# An antibody Fv against a pneumococcal UPF0297 protein

The target was UPF0297 protein SPCG_0205 from Streptococcus pneumoniae: MGFTEETVRFKLDDSNKKEISETLTDVYASLNDKGYNPINQIVGYVLSGDPAYVPRYNNARNQIRKYERDEIVEELVRYYLKGQGVDL

The starting antibody was: VH: QITLKESGPTLVKPTQTLTLTCTFSGFLLSTPGMGISWIRQPPGKALEWLASILSDGSKSNNPSLKSRLTVTKDTSKNQVVLTMTNMDPVDTATYYCARRIEDDEGGDLLDVWGQGTLVTVSS VL: DIQMTQSPSSLSTSVGDRVTITCRASQGIDNYLAWYQQKPGKAPKLLIYAASSLQSGVASRFSGSGSGTDFTFTISSLQPEDVATYFCQQNYILPWTFGQGTKLEIK

Modelled complex:
């Protein structure tokens, strides 16, 4: 496999958005399945950057770490604003 | 070979701000996944995790202490600093810093601790 | 928060005896449990991580078992230098929490 300066991948904003949504849903389910407060733990991670807020159960920690935290925040803001009728 | 040492005042008055410094050697805090955690132990009571700071600058605090805690690092001096505001006699404890590592099997481990420093908050 | 409950709170026994200490988590933590030894006036020393994995340099008479919510720490044959307080800790999610400890003494 060769490496080049130019990536052969295009930005996949819609694909990335779907993956973040699925990741957050899966992480929520993993936390909720164990009786934790999923919102508190996800928010703790997003605000702090400390992955220890998210358990390793069901690979939840690795899943949420695939994305930069600013990518997660951007998706959340876009989703909220679209739900409020803003044309993005 | 790996050492951590807590330093700061041993006597603090109620309402004052406590500042403790963890000076460490034998490892680099810049190593990915590396961190320093602060833990305290009131006399005769359980250990309580206070805060962590990681190599990438991420910081976490025990929510039971909310905004009273600030943790910072100075990697050029091999130091991490804990600041705790509005001290109260119930905050009398031995304060430890510990190395936090990321282990594939064990998760987030506190594998090496400093000797601790007793901080007494006079009433 | 995950509460960690240790039993017993204290134990007095003889050199050579088998010691068993238990730790219960209020919620499932898989195997993300550590055991520490703390001698008077000293820092905690990590003995066991991942519920059953022995930390490097720790004597083989120490062992741990369990998963989920119920965990056991064992000293197979108590030695004089094992006089200490022993703590469990969950490192599954923040905030990390510790057991109240078990004070171990020799008769």

The site ran from target Lys34 and Tyr36, across a stretch around Asp50, Ala52 and Tyr53, to a basic patch of Arg56, Arg61 and Arg65. Antibody residues are labelled heavy or light and numbered sequentially along each chain. However plausible they look, all structures and binding effects here were computed, not measured. Each mutant was compared with its parent, the best design so far.

## The light chain around target Tyr36

Valine in place of light Ile29, in CDR-L1, had a neutral predicted effect. Either side chain only grazed target Tyr36, and the parent was kept.

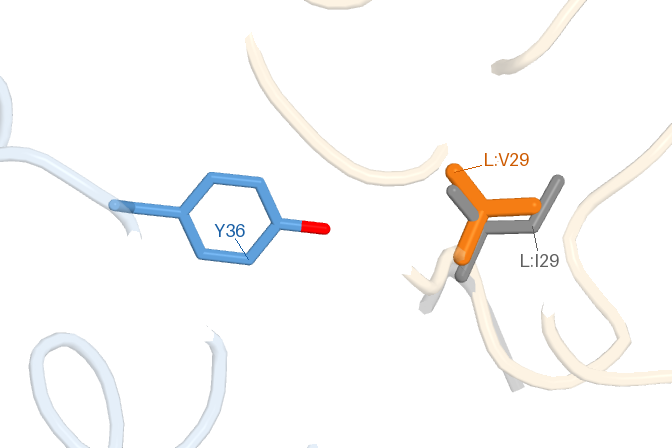
Valine (orange) in place of light Ile29 (gray), beside target Tyr36 (blue). Dashes in these pictures mark polar contacts in a single prediction; the description keeps to bonds found in a majority of the models.

With phenylalanine in place of light Tyr92, in CDR-L3, the predicted effect was positive. The ring still lay against target Tyr36, Pro55 and Tyr57, and now met Lys34 too. Shedding the hydroxyl probably suited this largely nonpolar patch. This mutant became the parent.

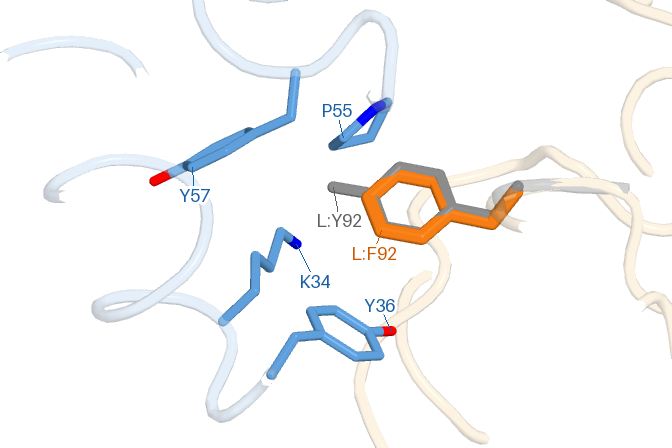
Phenylalanine in place of light Tyr92, with target Lys34, Tyr36, Pro55 and Tyr57.

The next mutant put aspartate in place of heavy Glu102, tyrosine in place of light Phe92 and phenylalanine in place of light Trp96. Its predicted effect was negative. The shorter acid kept a salt bridge to target Arg56 but lost Arg65, while the tyrosine gave up target Lys34 and Tyr57. Undoing the previous gain likely contributed.

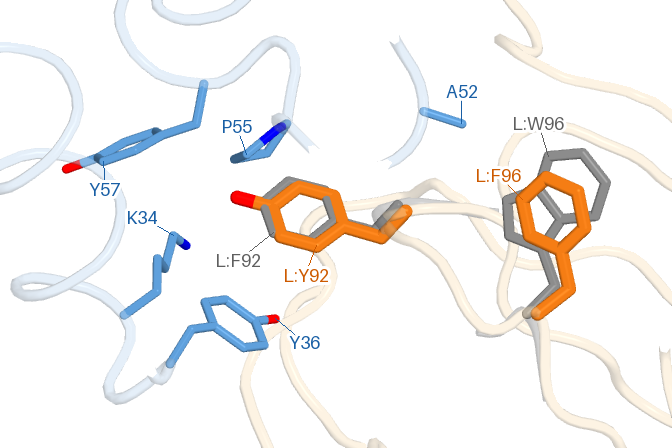
Tyrosine and phenylalanine at light 92 and 96, with target Lys34, Tyr36, Ala52, Pro55 and Tyr57.

In CDR-L1, tryptophan, asparagine and glutamine in place of light Gly28, Asp30 and Tyr32 had a strongly negative predicted effect. Tryptophan reached target Lys34 and Tyr57, but glycine's backbone hydrogen bond to target Tyr36 disappeared. So did aspartate's salt bridge to target Lys34 and most of the packing that tyrosine had provided against target Arg56. Added bulk apparently could not repay those losses.

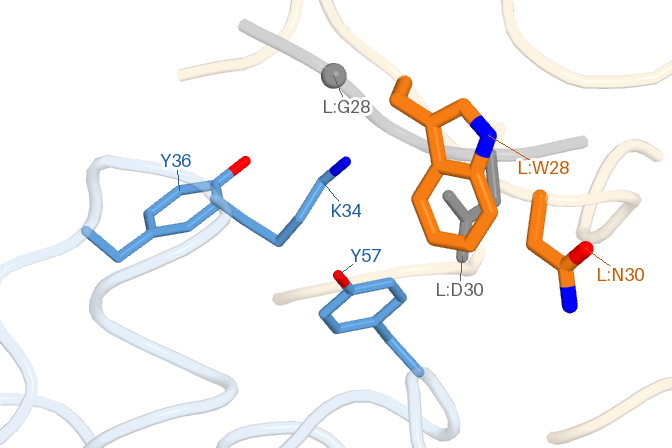
Tryptophan and asparagine at light 28 and 30, with target Lys34, Tyr36 and Tyr57.

## The basic patch and the Gly49 loop

Glutamine in place of heavy Glu102, in CDR-H3, was predicted to be neutral. The amide only brushed target Arg56 and Arg65, where the acid had formed salt bridges. Those bridges may have been worth little, as is common when water competes for charged groups.

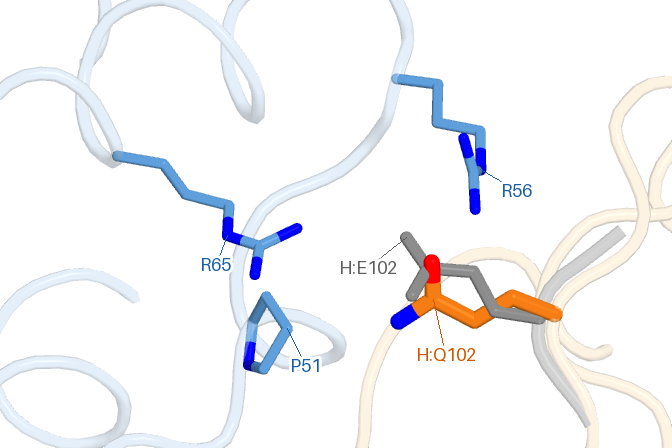
Glutamine in place of heavy Glu102, with target Pro51, Arg56 and Arg65.

Alanine in place of heavy Ser58, with asparagine and phenylalanine in place of light Ser53 and Trp96, made little predicted difference. Alanine stayed against target Gly49 without serine's hydrogen bond to its backbone. Light position 53 remained off the interface, and the smaller ring still covered target Ala52.

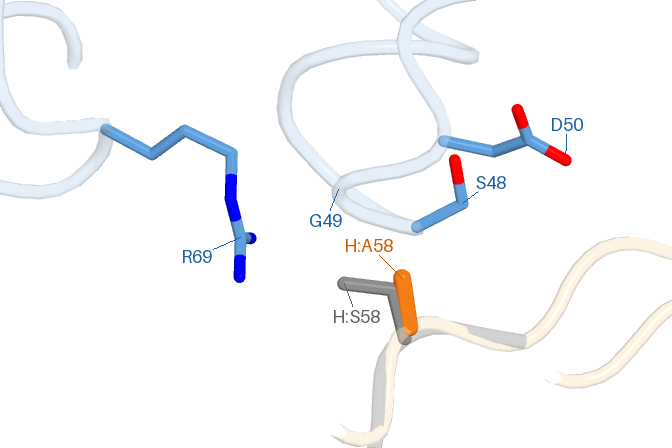
Alanine in place of heavy Ser58, with target Ser48, Gly49, Asp50 and Arg69.

For threonine in place of heavy Ser30 and aspartates in place of heavy Glu105 and light Asn91, the predicted effect was slightly positive. None touched the target steadily. However, the backbones of heavy Asp103 and Gly107 gained hydrogen bonds to target Arg56 as heavy Glu102 let go of it, suggesting an indirect adjustment of CDR-H3. All three mutations were carried forward.

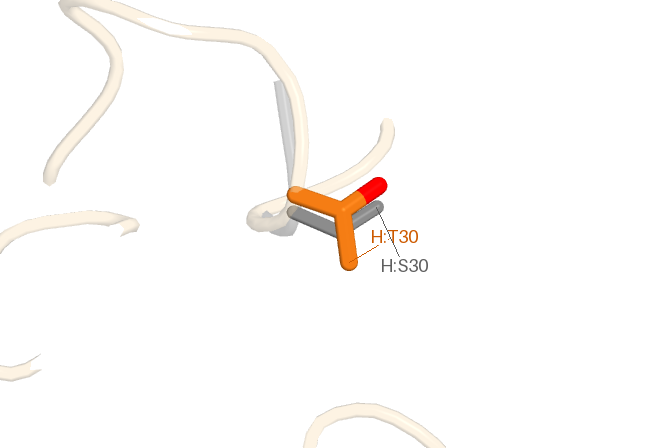
Threonine in place of heavy Ser30, with no target residue close enough to draw.

## CDR-L3 and the heavy loops across the middle of the site

Tryptophan and arginine in place of heavy Asn61 and Gly107, plus valine in place of light Leu94, gave a strongly negative predicted effect. Valine lost leucine's packing against target Asp50 and its backbone hydrogen bond to target Gln41. Arginine brought positive charge toward target Arg56, which lost its bonds to heavy positions 103, 107 and 108. Either disturbance could have mattered.

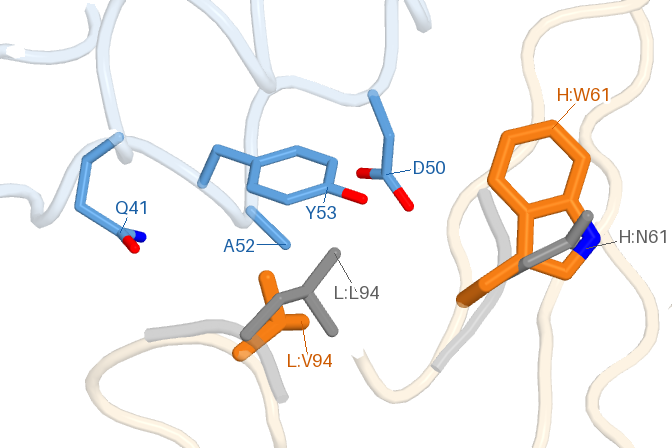
Valine at light 94 and tryptophan at heavy 61, with target Gln41, Asp50, Ala52 and Tyr53.

Tried alone, alanine in place of heavy Ser58 had a neutral predicted effect. The hydrogen bond to target Gly49 again seemed dispensable, while the backbone of heavy Asp104 gained one to target Arg56. The parent kept its serine.

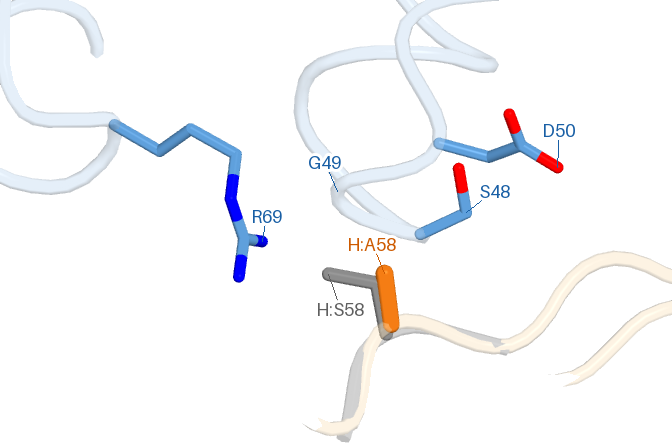
Alanine in place of heavy Ser58, near target Ser48, Gly49 and Asp50.

With proline, valine and phenylalanine in place of light Phe92, Ile93 and Trp96, the predicted effect was strongly negative. Valine still packed against the target, but proline merely skimmed the patch around target Tyr36 and Pro55, and the new phenylalanine hardly reached target Ala52. Backbone hydrogen bonds from heavy Lys59 to target Ser48 and light Gly28 to target Tyr36 also broke, suggesting a wider shift.

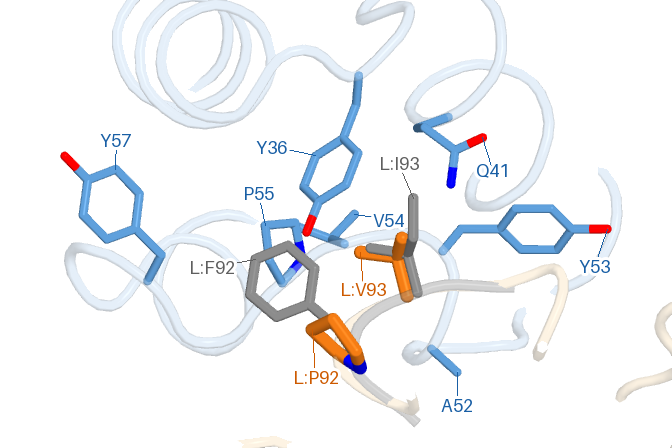
Proline and valine at light 92 and 93, with target Tyr36, Tyr53, Val54 and Pro55.

Leucine in place of heavy Glu102, with asparagine and proline in place of light Asp91 and Phe92, was negative in its predicted effect. Leucine traded salt bridges to target Arg61 and Arg65 for packing against Pro51, though heavy Asp103 picked up bridges to target Arg56 and Arg65. Asparagine made no lasting contact. Proline again failed to replace the ring's packing, a plausible cost in both proline mutants.

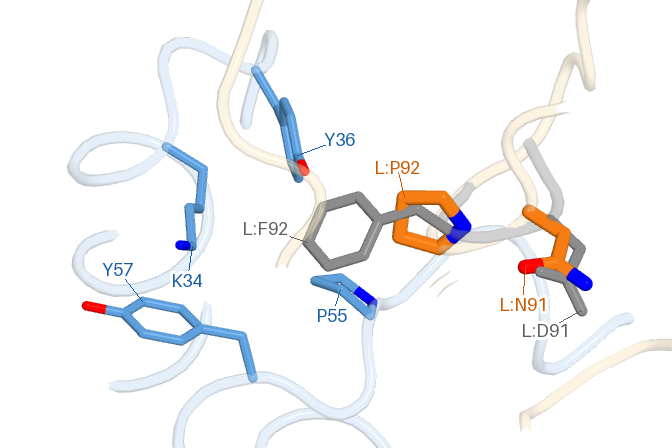
Asparagine and proline at light 91 and 92, with target Lys34, Tyr36, Pro55 and Tyr57.

## CDR-H2 and CDR-L1 at target Asp50 and Lys34

Lysine and serine in place of heavy Leu54 and Lys59, together with glutamate in place of light Ile29, had a negative predicted effect. Leucine had rested against target Asp50, whereas the new lysine sat near target Arg65 and was probably repelled. Serine lost the backbone pairing with target Ser48, and glutamate found no steady partner.

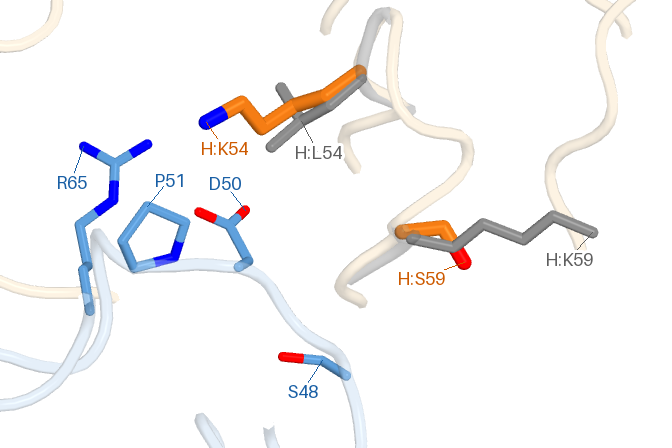
Lysine and serine at heavy 54 and 59, with target Ser48, Asp50, Pro51 and Arg65.

Another mutant carried tyrosine in place of heavy Ser60, and isoleucine and valine in place of light Gln27 and Leu94. The predicted effect was strongly negative, and the complex could not be modelled reliably. In the parent, these positions had hydrogen-bonded to target Asp50, Gly35 and Gln41, respectively. Tyrosine may have been too large for serine's space, but no mutation could be singled out.

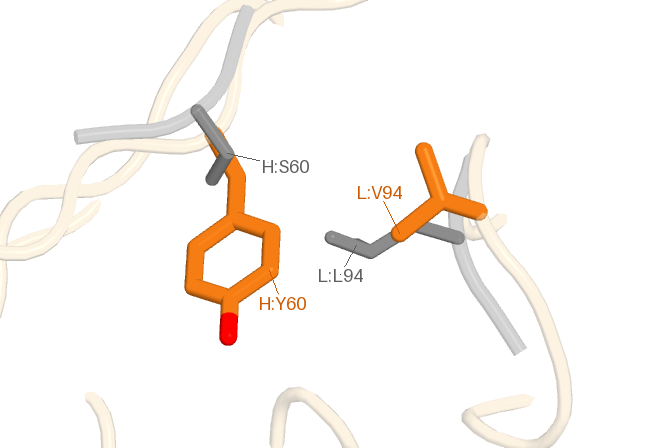
Tyrosine at heavy 60 and valine at light 94, with the parent overlaid on the new pose and no target residue within drawing range.

Arginines in place of heavy Ser60 and Glu102, with tryptophan in place of light Asp30, produced a strongly negative predicted effect. The antibody's placement became uncertain, so new contacts could not be read. The mutations removed partners of target Asp50, Arg61, Arg65 and Lys34, and reversing a charge that faced the basic patch may have added repulsion.

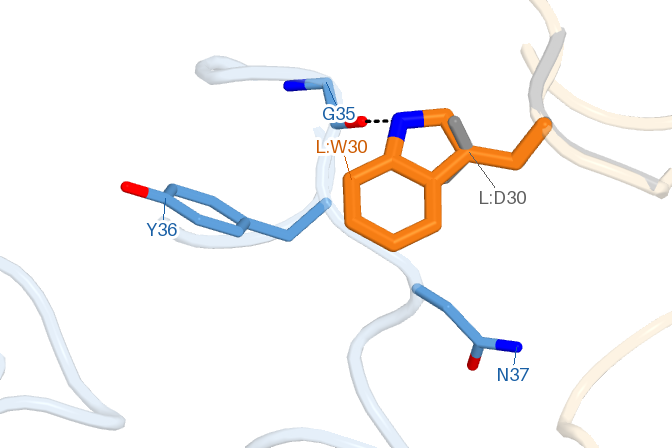
Tryptophan in place of light Asp30, with the parent overlaid on the new pose near target Gly35, Tyr36 and Asn37.

## The rim of the interface and target Ala52

Serine in place of heavy Leu28, in CDR-H1, left predicted binding essentially unchanged. Neither residue engaged the target, and the parent stood.

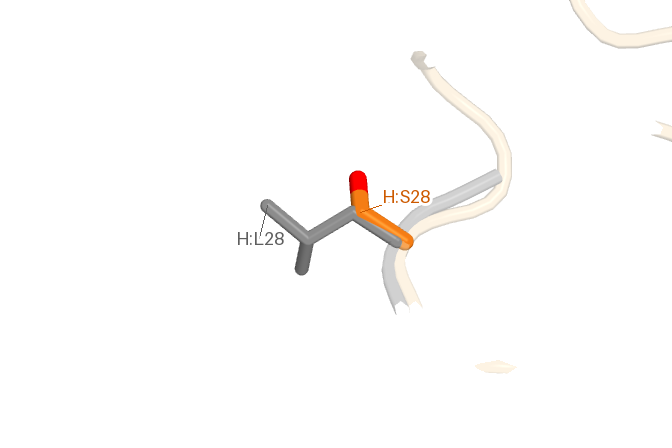
Serine in place of heavy Leu28, with no target residue near enough to show.

Alanine, valine and leucine in place of heavy Ser58, Ile101 and Gly106 had a slightly positive predicted effect, and this mutant became the parent. Alanine lay against target Gly49, and neither new CDR-H3 residue made steady contact. The backbone of heavy Asp104 bonded to target Arg56, but that had also happened with the neutral alanine mutant, so the contacts did not explain the gain.

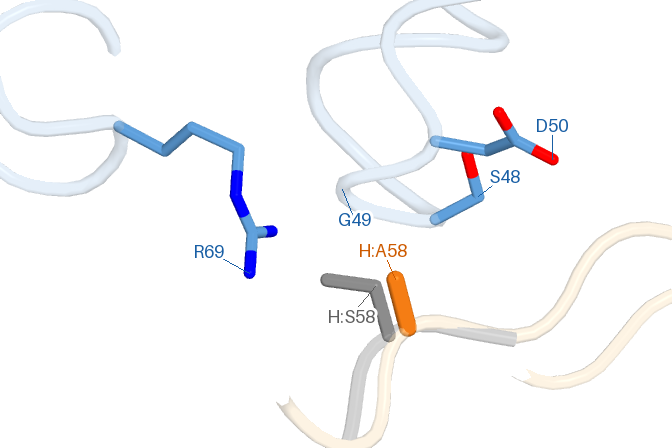
Alanine in place of heavy Ser58, beside target Ser48, Gly49 and Asp50.

For phenylalanine in place of light Trp96 on its own, the predicted effect was neutral. Either ring covered target Ala52, although light Ile93 slipped away from target Gln41 in the mutant. Tryptophan was retained.

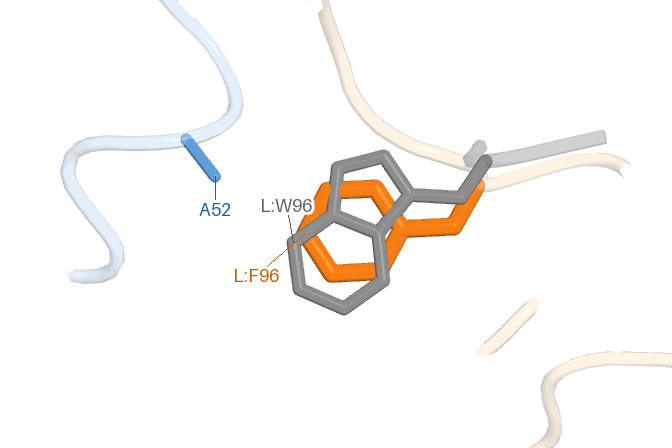
Phenylalanine in place of light Trp96, with target Ala52.

Aspartate and phenylalanine in place of heavy Thr30 and Leu110, plus serine in place of light Asp30, had a negative predicted effect. Neither heavy position touched the target steadily, while serine gave up the salt bridge to target Lys34. CDR-H3 also exchanged its backbone hydrogen bonds to target Arg56 for salt bridges. Either change might account for the decline.

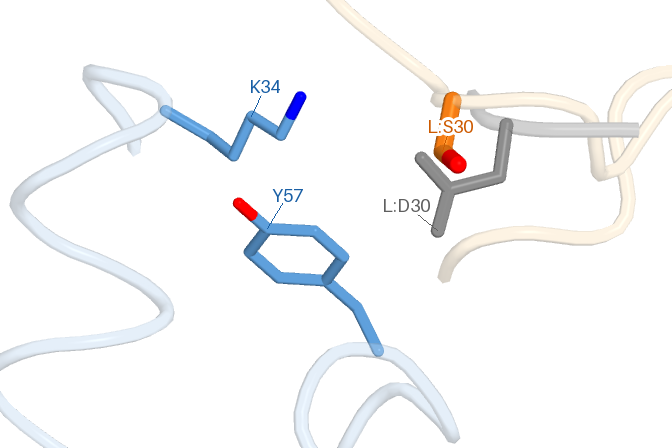
Serine in place of light Asp30, with target Lys34 and Tyr57.

## The whole interface

The best design overall was: VH: QITLKESGPTLVKPTQTLTLTCTFSGFLLTTPGMGISWIRQPPGKALEWLASILSDGAKSNNPSLKSRLTVTKDTSKNQVVLTMTNMDPVDTATYYCARRVEDDDLGDLLDVWGQGTLVTVSS VL: DIQMTQSPSSLSTSVGDRVTITCRASQGIDNYLAWYQQKPGKAPKLLIYAASSLQSGVASRFSGSGSGTDFTFTISSLQPEDVATYFCQQDFILPWTFGQGTKLEIK

It carried heavy Thr30, Ala58, Val101, Asp105 and Leu106, with light Asp91 and Phe92. Relative to the start, their combined predicted effect was strongly positive, and the interface was modelled with confidence.

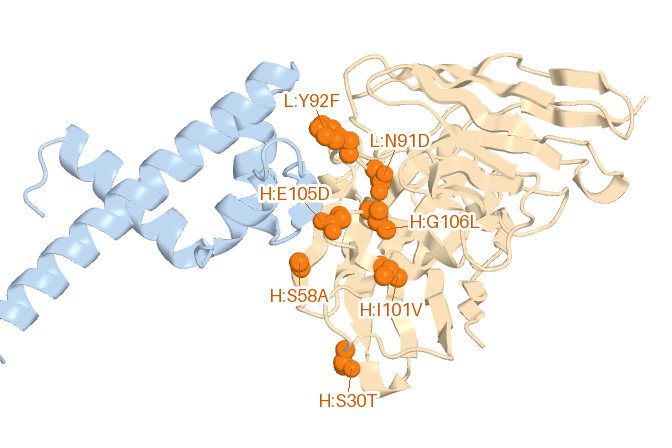
The final complex, with the target pale blue, the antibody pale orange and side chains that differ from the start as orange spheres.

The predictions favored a nonpolar CDR-L3: phenylalanine at light 92 against target Tyr36, Pro55 and Tyr57, leucine at light 94 across target Asp50 to Tyr53, and either tryptophan or phenylalanine at light 96. Around it, they favored small, polar heavy Ser60 and nonpolar heavy Leu54 beside target Asp50, light Gly28 by target Tyr36, and an acid at light 30 for target Lys34. Apart from light 92 and 96, these preferences were inferred from combined mutations.

The best models also met the target's arginines with an acidic CDR-H3 whose backbone bonded to Arg56. Heavy Arg100 and Asp108 supplied salt bridges but were never mutated, while the heavy Ser58 hydroxyl and Glu102 charge appeared optional. The predictions disfavored mutants with proline at light 92, bulk at heavy 60, or positive charge facing the basic patch.